The binder covers a strongly basic patch on the DUF2218 domain-containing protein from Kribbella. Two stretches of helix form most of the patch, and loops rich in glycine and arginine border it. The structures here are predictions, and each verdict comes from a computed score of the interface, not from an assay.

The target's sequence: MPALEAHVETPRADRYRSQLTSHLSHGPGGLQVVSESADELVVDLGTATWTIRSTPDHLILHLEADDPGALEQQSTRVAHRVEQLGRRDSLAVVWAAVG

The starting binder, a 90-residue helical miniprotein: SEEEEEEELEKELKKLFMKFLNRLEKVLDKEDKRFIRYLKSKVEKMDADDLINEVLFVLDKYKDEGEVFSEKEVKEAAKLIKKLIKKINQ

Folding the sequences together gives this model.
């Protein structure tokens, strides 16, 4: 299955993951939180699965989809969302292919 | 005092943010309106870190709703945020 991963360096990774959970739970429709744990959030985007993991110094984003076109489309959308929320820290999402 | 100044800066930013959120609620469609109502319910409880992040997020996400944000108010929000970041990072 095609997949992309990004490692975003920030000392506020836990805070960003928590704020993402809050936005996705109460924001405009189309996104569903599949699971949530102390350091991981999994989101169903319909055409892709988005996994957000936090460590003390990184926000780790994983995106996978059956369709390469959907993967690229969703990768742009989720990167933009993370960058909007992380404007204070100038967060930048740079995707790398997995596998 | 420094403590009183910090509290006043946070209070001023919350006040300005509520003004933005009230205006956005009037012009946005159902889904965005629901999100704005959620944010309004949380403003009072936000710590300075969350407040800064949410204000910047809202300004960027809804930047094309130009009638909501005057240039003067955006500059004032930016000034308050800059001062708050400086205080938190100490």
């Amino acid at each position: 299955m095609p997949a992309l991963e990004a490692h975003v360096e920030t000392p506020r990774a836990d805070r960003y993951r928590s704020q993402l959970t809050s936005h996705l739970s109460h924001g405009p429709g189309g996104l569903q939180v599949v699971s949530e744990s102390a350091d991981e959030l999994v989101v169903d985007l319909g055409t892709a699965t988005w996994t957000i993991r936090s460590t003390p110094d990184h926000l780790i984003l994983h995106l996978e989809a059956d369709d390469p076109g959907a993967l690229e489309q969703q990768s742009t959308r989720v990167a933009h969302r993370v960058e909007q929320l992380g404007r204070r820290d100038s967060l930048a999402v740079v995707w790398a292919a997995v596998g | 005092s420094e403590e009183e100044e910090e509290e006043e800066l946070e209070k001023e930013l919350k006040k300005l943010f509520m003004k933005f959120l009230n205006r956005l609620e009037k012009v946005l469609d159902k889904e965005d309106k629901r999100f704005i109502r959620y944010l309004k319910s949380k403003v009072e409880k936000m710590d300075a870190d969350d407040l800064i992040n949410e204000v910047l997020f809202v300004l960027d996400k809804y930047k094309d709703e130009g009638e909501v944000f005057s240039e003067k108010e955006v500059k004032e929000a930016a000034k308050l945020i800059k001062k708050l970041i400086k205080k938190i990072n100490q």

On the target, one helix presents Arg15, Tyr16, Gln19, Ser22, His23 and His26, and runs into a loop of Gly27, Pro28 and Gly29. A second helix contributes Gln84 and Leu85, followed by Arg87 and Arg88 in a loop. The surface therefore offers positive charge at one side, polar groups through the middle, and a few places where a ring or a greasy side chain can rest.

The starting binder meets it mainly with its second and third helices. On helix 2, the binder's Glu31 touches Pro28 and hydrogen-bonds to the backbone of Gly29, Phe35 lies against His23 and Gly27, and Tyr38 hydrogen-bonds to Ser22 while resting on His26. Asp47, in a loop, and Asp50, on helix 3, form salt bridges with Arg15. Also on helix 3, Asp49 pairs with Arg88, Asn53 and Glu54 hydrogen-bond to Gln19, Phe57 sits against His23, Gln84 and Leu85, and Asp60 pairs with Arg87. This design is the first reference.

## Round 1: Phe57Leu

The mutation Phe57Leu, on helix 3 of the binder, is predicted to bind far worse, so the reference stayed as it was. Phe57 had touched the target's His23, Gln84 and Leu85; Leu57 kept His23 and Leu85 but lost Gln84. Nearby, the binder's Asn53 lost its hydrogen bond to Gln19. Two small gains, a hydrogen bond from the backbone of Asp49 to Arg88 and a contact between Glu54 and Gln19, did not make up for this. The likely reason is that leucine, smaller and without an aromatic ring, covers this spot less well.

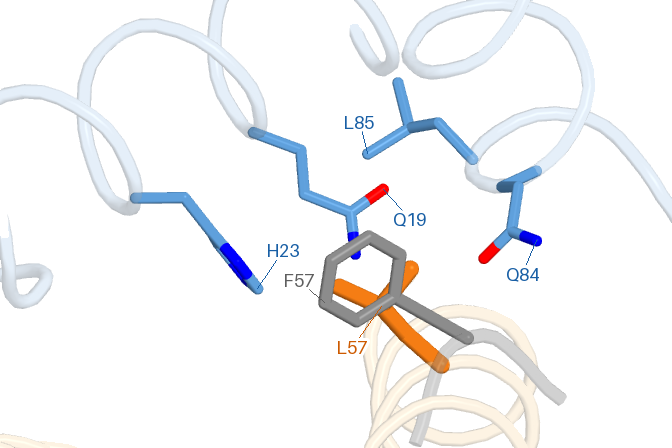
Phe57Leu in close-up, with the old side chain in gray, the new one in orange and the target's Gln19, His23, Gln84 and Leu85 in blue. These views use one predicted model apiece and draw its polar contacts as dashes; the text follows the consensus of the predictions, so the two can differ.

## Round 2: Asn89Asp

Asn89Asp, on the binder's last helix, is predicted to bind better, and it was carried forward into a new reference. Both the old and the new side chain made only slight contact with the target's Arg88, so the contact list hardly changed. What did change was charge: a neutral amide became a negative carboxylate beside a positive arginine, and that attraction probably accounts for the gain.

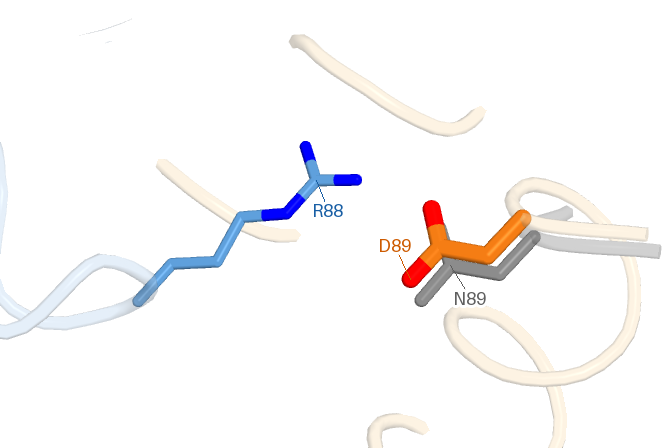
Asn89Asp beside the target's Arg88.

## Round 3: Glu31Asp, Glu54Asn and Ser70Glu

Together, Glu31Asp, Glu54Asn and Ser70Glu are expected to leave binding about the same, and the reference was kept. On helix 2, Asp31 still touched the target's Pro28. On helix 3, Asn54 kept the hydrogen bond to His23 but gave up the one to Gln19, while the binder's Asp50 gained a hydrogen bond to that same glutamine. Residue 70, in a loop, had no steady contact with the target before or after. One plausible reading is that the exchange around Gln19 evened out, though opposing effects among the three mutations cannot be excluded.

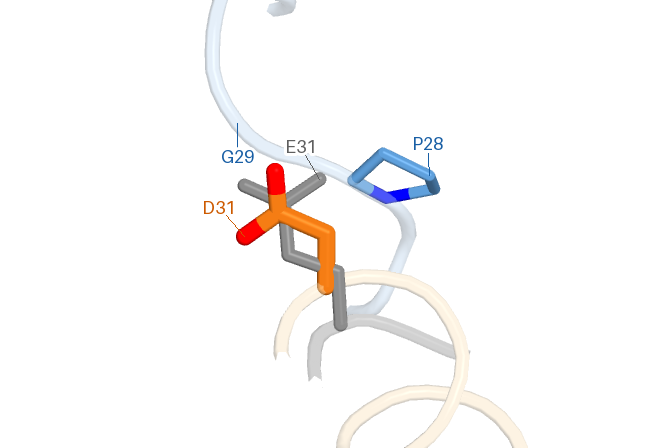
Glu31Asp near the target's Pro28 and Gly29.

## Round 4: Tyr38Ser, Asp50Tyr and Asn53Glu

The combination of Tyr38Ser, Asp50Tyr and Asn53Glu is predicted to destabilize the complex by a large margin, and the reference did not change. Tyr38 had hydrogen-bonded to the target's Ser22 and rested on His26; Ser38 had no steady contact. Tyr50 lay against Arg15 and Gln19, but the salt bridge from Asp50 to Arg15 was gone. Glu53 gave up Gln19 for Leu85 and a salt bridge with Arg87. The whole binder also shifted, and Glu31 and Phe35 lost their contacts with the Pro28 loop and His23. With three mutations and a moved pose, the damage cannot be assigned to one residue, although the small serine plainly could not replace what the tyrosine had reached.

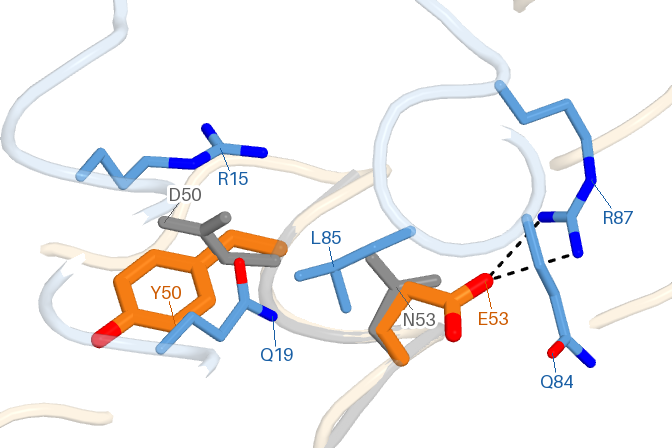
Asn53Glu and Asp50Tyr, with the old binder laid onto the new pose, near the target's Arg15, Gln19, Gln84, Leu85 and Arg87.

## Round 5: Glu31Asp

Glu31Asp, tested alone, is predicted to make no real difference, and the reference stood. The binder's residue 31, on helix 2, touched the target's Pro28 with either side chain. Both are acidic and differ only by one carbon in length, which probably explains why the model hardly distinguishes them.

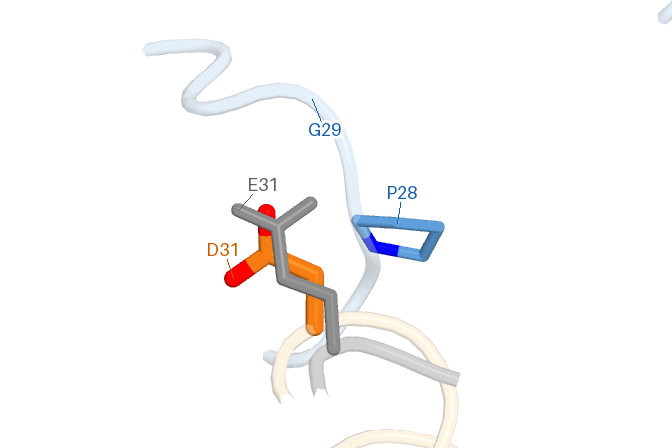
Glu31Asp on its own, near the target's Pro28 and Gly29.

## Round 6: Asp49Glu, Glu54Asn and Asp89Asn

Asp49Glu, Glu54Asn and Asp89Asn, the last of which undid an earlier gain, are together expected to give a much weaker binder, so the reference remained. Asp49 had formed salt bridges with the target's Arg15 and Arg88; Glu49 kept only the one with Arg88, though it still touched Arg15. Asn54 held His23 but not Gln19, Asp50 picked up a hydrogen bond to Gln19, and Tyr38 lost some contact with Ser22. Asn89 again lacked the negative charge facing Arg88. Weaker pairing with the arginines is a reasonable suspect, but the round does not separate position 49 from position 89.

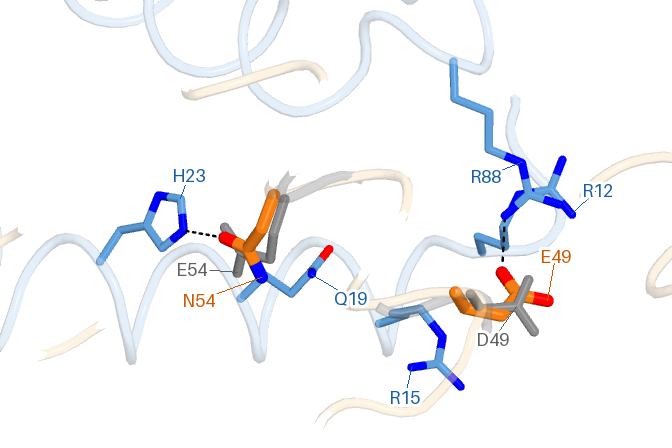
Asp49Glu and Glu54Asn near the target's Arg12, Arg15, Gln19, His23 and Arg88.

## Round 7: Asn53Asp

Asn53Asp, a single mutation on helix 3, is predicted to bind worse, and the reference was retained. Asn53 had both touched the target's Gln19 and hydrogen-bonded to it. Asp53 still touched it, but the hydrogen bond was gone, as was the one from the neighboring Glu54. Losing these polar links with nothing gained in return is the likely cause. The added negative charge made no recorded salt bridge with the arginines nearby.

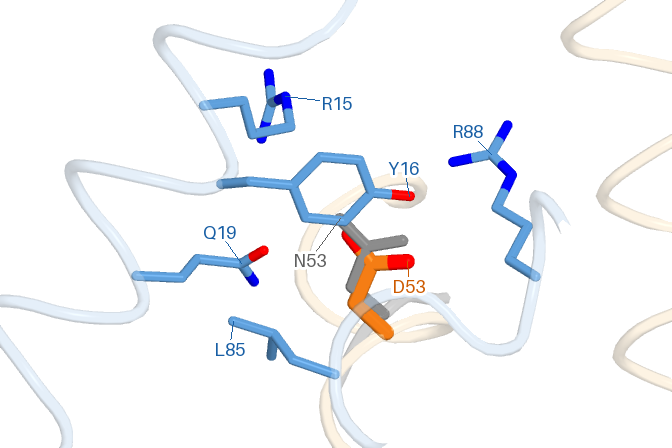
Asn53Asp near the target's Arg15, Tyr16, Gln19, Leu85 and Arg88.

## Round 8: Asn53Ile, Glu54Asn and Phe57Tyr

The trio Asn53Ile, Glu54Asn and Phe57Tyr is predicted to bind better, and all three mutations joined the reference. Ile53 gave up the hydrogen bond to the target's Gln19 but now lay against Arg15, Tyr16, Leu85 and Arg88, a much broader contact. Asn54 kept hydrogen bonds to both Gln19 and His23. Tyr57 stayed on His23, Gln84 and Leu85, just as Phe57 had. Ile53 shows the largest change in contacts, so its nonpolar side chain may have helped most, but the three were never tested apart.

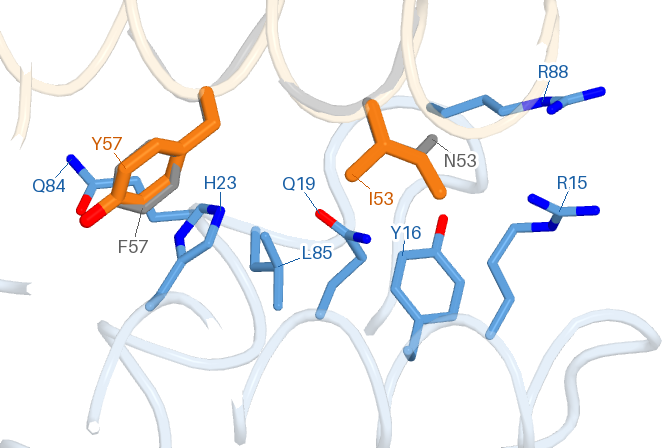
Asn53Ile and Phe57Tyr near the target's Arg15, Tyr16, Gln19, His23, Gln84, Leu85 and Arg88.

## Round 9: Ile52Trp, Asp60Thr and Lys61Tyr

Ile52Trp, Asp60Thr and Lys61Tyr, all on helix 3, are together predicted to bind far worse, and the reference was unchanged. In the reference, Ile52 rested on the target's Arg88, Asp60 hydrogen-bonded to Gln84 and formed a salt bridge with Arg87, and Lys61 made only slight contact with Pro28 and Gln84. The model gave no trustworthy placement for the variant, so its new contacts cannot be read. Threonine carries no charge to pair with Arg87, which may be part of the loss, while two bulky aromatics arrived at the same time.

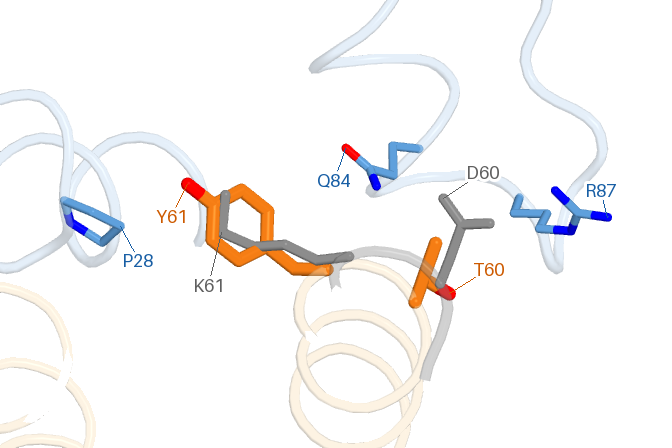
Asp60Thr and Lys61Tyr near the target's Pro28, Gln84 and Arg87.

## Round 10: Phe35Trp, Tyr57Phe and Asp89Gln

Phe35Trp, Tyr57Phe and Asp89Gln are jointly expected to make a far weaker binder, leaving the reference in place. Trp35, on helix 2, touched the same target residues as Phe35 had: His23, His26, Gly27 and Pro28. Phe57 likewise matched Tyr57 on His23, Gln84 and Leu85. The clear loss was at position 89, where neutral glutamine could not keep aspartate's salt bridge with Arg88. That probably contributed, but the contacts do not explain so large a drop.

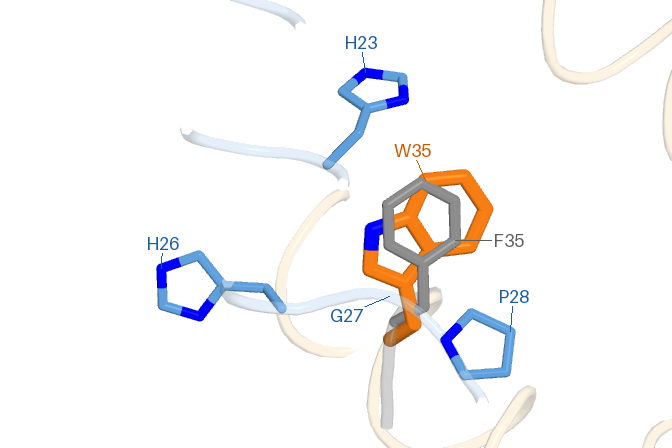
Phe35Trp near the target's His23, His26, Gly27 and Pro28.

## Round 11: Asp49Glu, Ile53Asp and Asn54Gln

Asp49Glu, Ile53Asp and Asn54Gln are predicted to destabilize the complex severely, and the reference held. Before the change, Asp49 paired with the target's Arg15 and Arg88, Ile53 lay against Arg15, Tyr16, Leu85 and Arg88, and Asn54 hydrogen-bonded to Gln19 and His23. No reliable pose came out for the variant. Putting a charged group where isoleucine had met Tyr16 and Leu85 is a likely part of the trouble, but the three effects remain tangled.

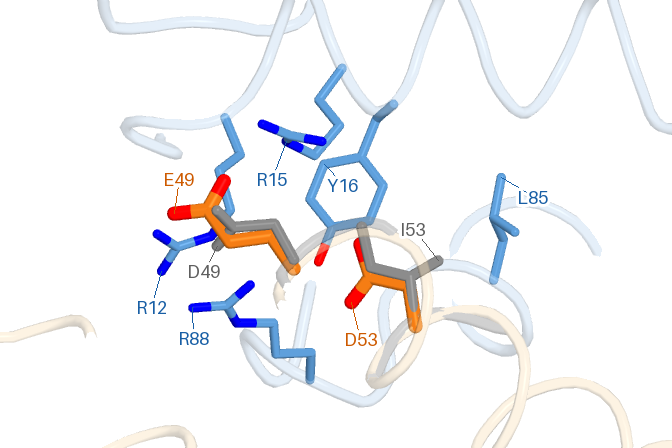
Ile53Asp and Asp49Glu, laid onto the earlier design's pose, near the target's Arg12, Arg15, Tyr16, Leu85 and Arg88.

## Round 12: Tyr38Thr

Tyr38Thr, made alone on helix 2, is predicted to bind far worse, so the reference stayed. Tyr38 had hydrogen-bonded to the target's Ser22 and rested against Ser22 and His26. The model could not place the variant with confidence. Threonine keeps a hydroxyl but has no ring and is much smaller, so lost contact area is the probable reason. Here the effect belongs to position 38 alone.

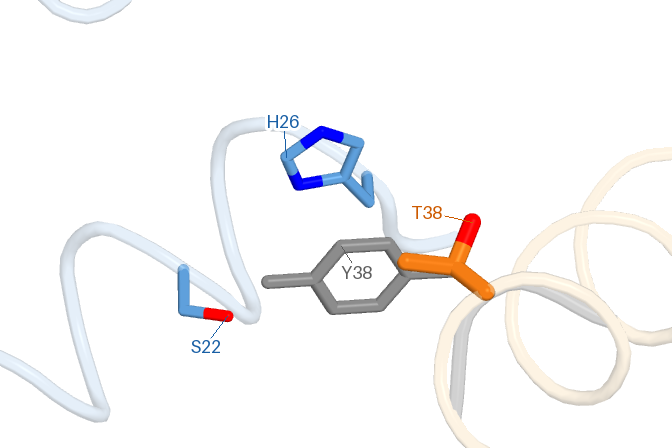
Tyr38Thr, laid onto the earlier design's pose, near the target's Ser22 and His26.

## Round 13: Phe35Leu, Ile52Ala and Tyr57Lys

With Phe35Leu, Ile52Ala and Tyr57Lys combined, the binder is predicted to bind far worse, and the reference was not replaced. Phe35 had touched the target's His23, His26, Gly27 and Pro28; Ile52 had rested on Arg88; Tyr57 had covered His23, Gln84 and Leu85. The variant's pose was too uncertain to read. Two aromatic rings and a branched nonpolar side chain disappeared together, which probably stripped away much of the contact, though no single share can be measured.

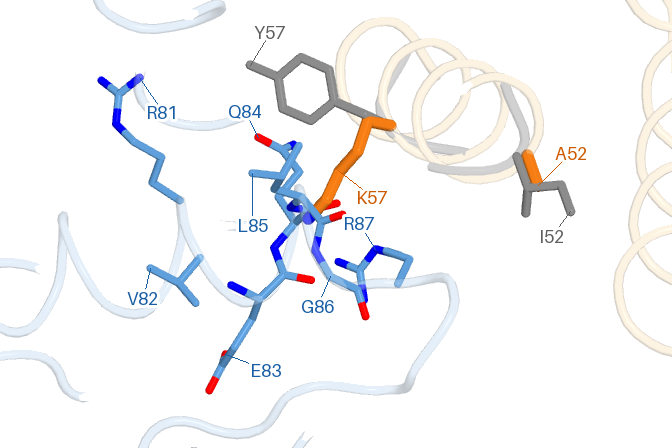
Tyr57Lys and Ile52Ala, laid onto the earlier design's pose, near the target's Arg81 to Arg87 stretch.

## Round 14: Phe35Trp, Tyr38His and Ile52Lys

Phe35Trp, Tyr38His and Ile52Lys are together expected to bind far more weakly, and the reference survived. The contacts at stake were those of Phe35 with the target's His23 and the loop around Pro28, of Tyr38 with Ser22 and His26, and of Ile52 with Arg88. Again the model offered no dependable pose. Lys52 would put a positive charge next to a positive arginine, a likely handicap, but it was not tested alone.

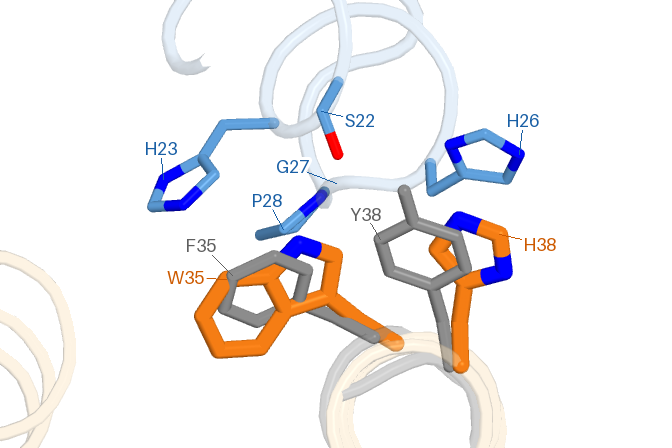
Phe35Trp and Tyr38His, laid onto the earlier design's pose, near the target's Ser22, His23, His26, Gly27 and Pro28.

## Round 15: Arg23Lys, Asp32His and Lys61Val

Arg23Lys, Asp32His and Lys61Val are together predicted to stabilize the complex, and all three became part of the reference. Residue 23, on helix 1, had no steady contact with the target in either form. His32, on helix 2, touched Pro28 as Asp32 had. Val61, on helix 3, now rested on Gln84, where Lys61 had made only slight contact, and the binder's unchanged Ile85 gained a contact with Arg88. Removing a positive charge from a binder that faces a basic surface may have helped, but the credit cannot be divided.

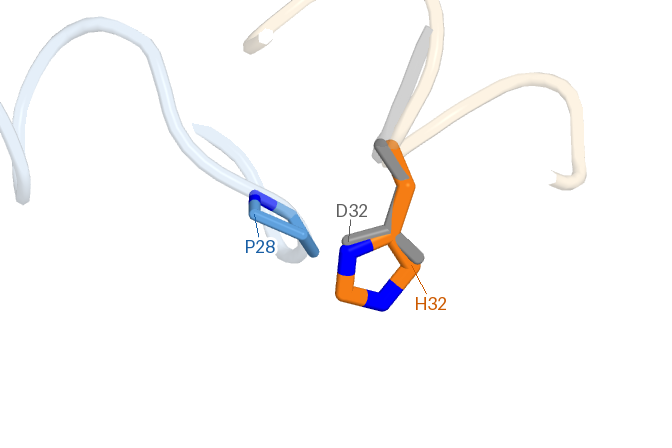
Asp32His near the target's Pro28.

## Round 16: Phe35Tyr, Tyr38Arg and Tyr57Trp

Phe35Tyr, Tyr38Arg and Tyr57Trp are jointly predicted to bind far worse, and the reference was kept. All three positions had held aromatic rings against the target: Phe35 on His23, Gly27 and Pro28, Tyr38 on His26 with a hydrogen bond to Ser22, and Tyr57 on His23, Gln84 and Leu85. No confident structure emerged. Arg38 adds positive charge on a basic surface, a plausible but unisolated cause.

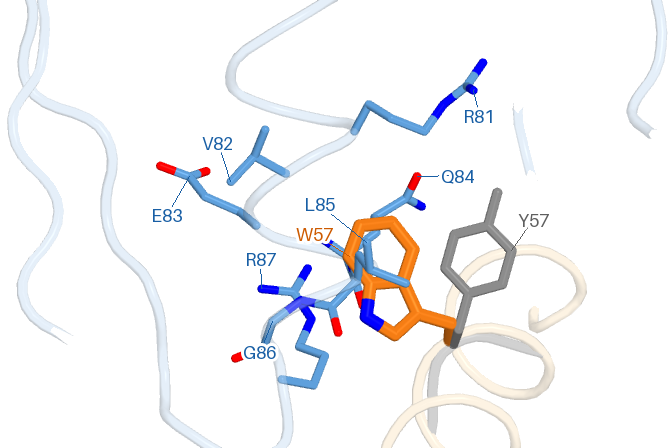
Tyr57Trp, laid onto the earlier design's pose, near the target's Arg81 to Arg87 stretch.

## Round 17: Asp50Asn, Ile52Asp and Asp89Asn

Asp50Asn, Ile52Asp and Asp89Asn are together predicted to be much worse for binding, and the reference was left alone. Asp50 had a salt bridge with the target's Arg15 and a hydrogen bond to Gln19, Ile52 rested on Arg88, and Asp89 paired with Arg88. The variant's pose could not be trusted. Two negative charges facing arginines were neutralized, a likely cost; the new charge at position 52 evidently did not compensate.

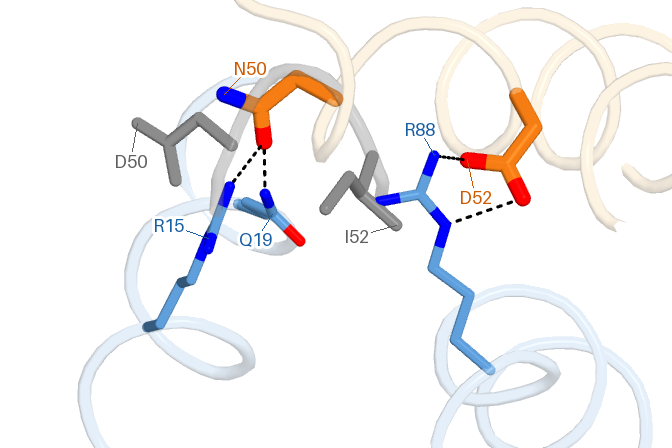
Asp50Asn and Ile52Asp near the target's Arg15, Gln19 and Arg88.

## What this target wants from a binder

The best design is the reference from round 15. It carries Arg23Lys, Asp32His, Asn53Ile, Glu54Asn, Phe57Tyr, Lys61Val and Asn89Asp, and is predicted to bind far better than the starting design.

Its sequence: SEEEEEEELEKELKKLFMKFLNKLEKVLDKEHKRFIRYLKSKVEKMDADDLIINVLYVLDVYKDEGEVFSEKEVKEAAKLIKKLIKKIDQ

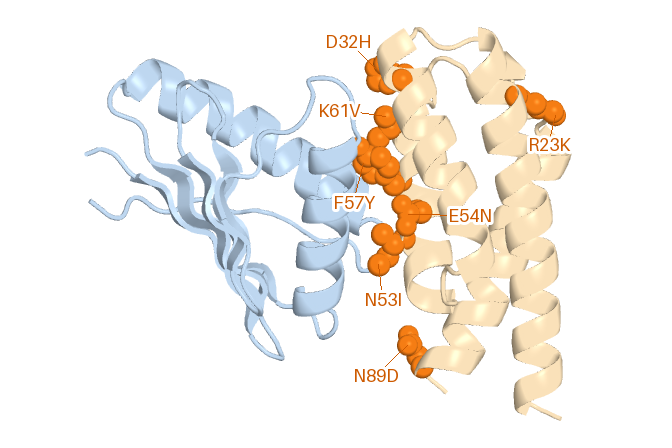
The whole final complex, with the target in pale blue, the binder in pale orange and the side chains that differ from the start as orange spheres.

The predictions favor negative charge opposite the target's arginines. Asp89 beside Arg88 has the clearest support, since it was tested alone. Asp49 and Asp50 near Arg15, and Asp60 near Arg87, fit the same pattern, but their replacements always came in groups. Asp47, also paired with Arg15, was never varied.

They also favor aromatic rings at two positions. Tyr38, at Ser22 and His26, should stay, as threonine alone was very costly. Position 57, against His23, Gln84 and Leu85, wants a ring rather than leucine; tyrosine sits in the best design, but its advantage over phenylalanine was not isolated. Phe35 is best kept by default, because every replacement arrived with other mutations and fared badly.

Nonpolar side chains suit position 53, where isoleucine reaches Arg15, Tyr16 and Leu85 and aspartate was worse than asparagine. Ile52 on Arg88 and Val61 on Gln84 look favorable too, with less certainty. Position 31 tolerates either acid, and Asn54 works well in the best design.

What the predictions advise against is shrinking the key aromatics, neutralizing the acids that face arginines, and adding positive charge to the binder's contact face.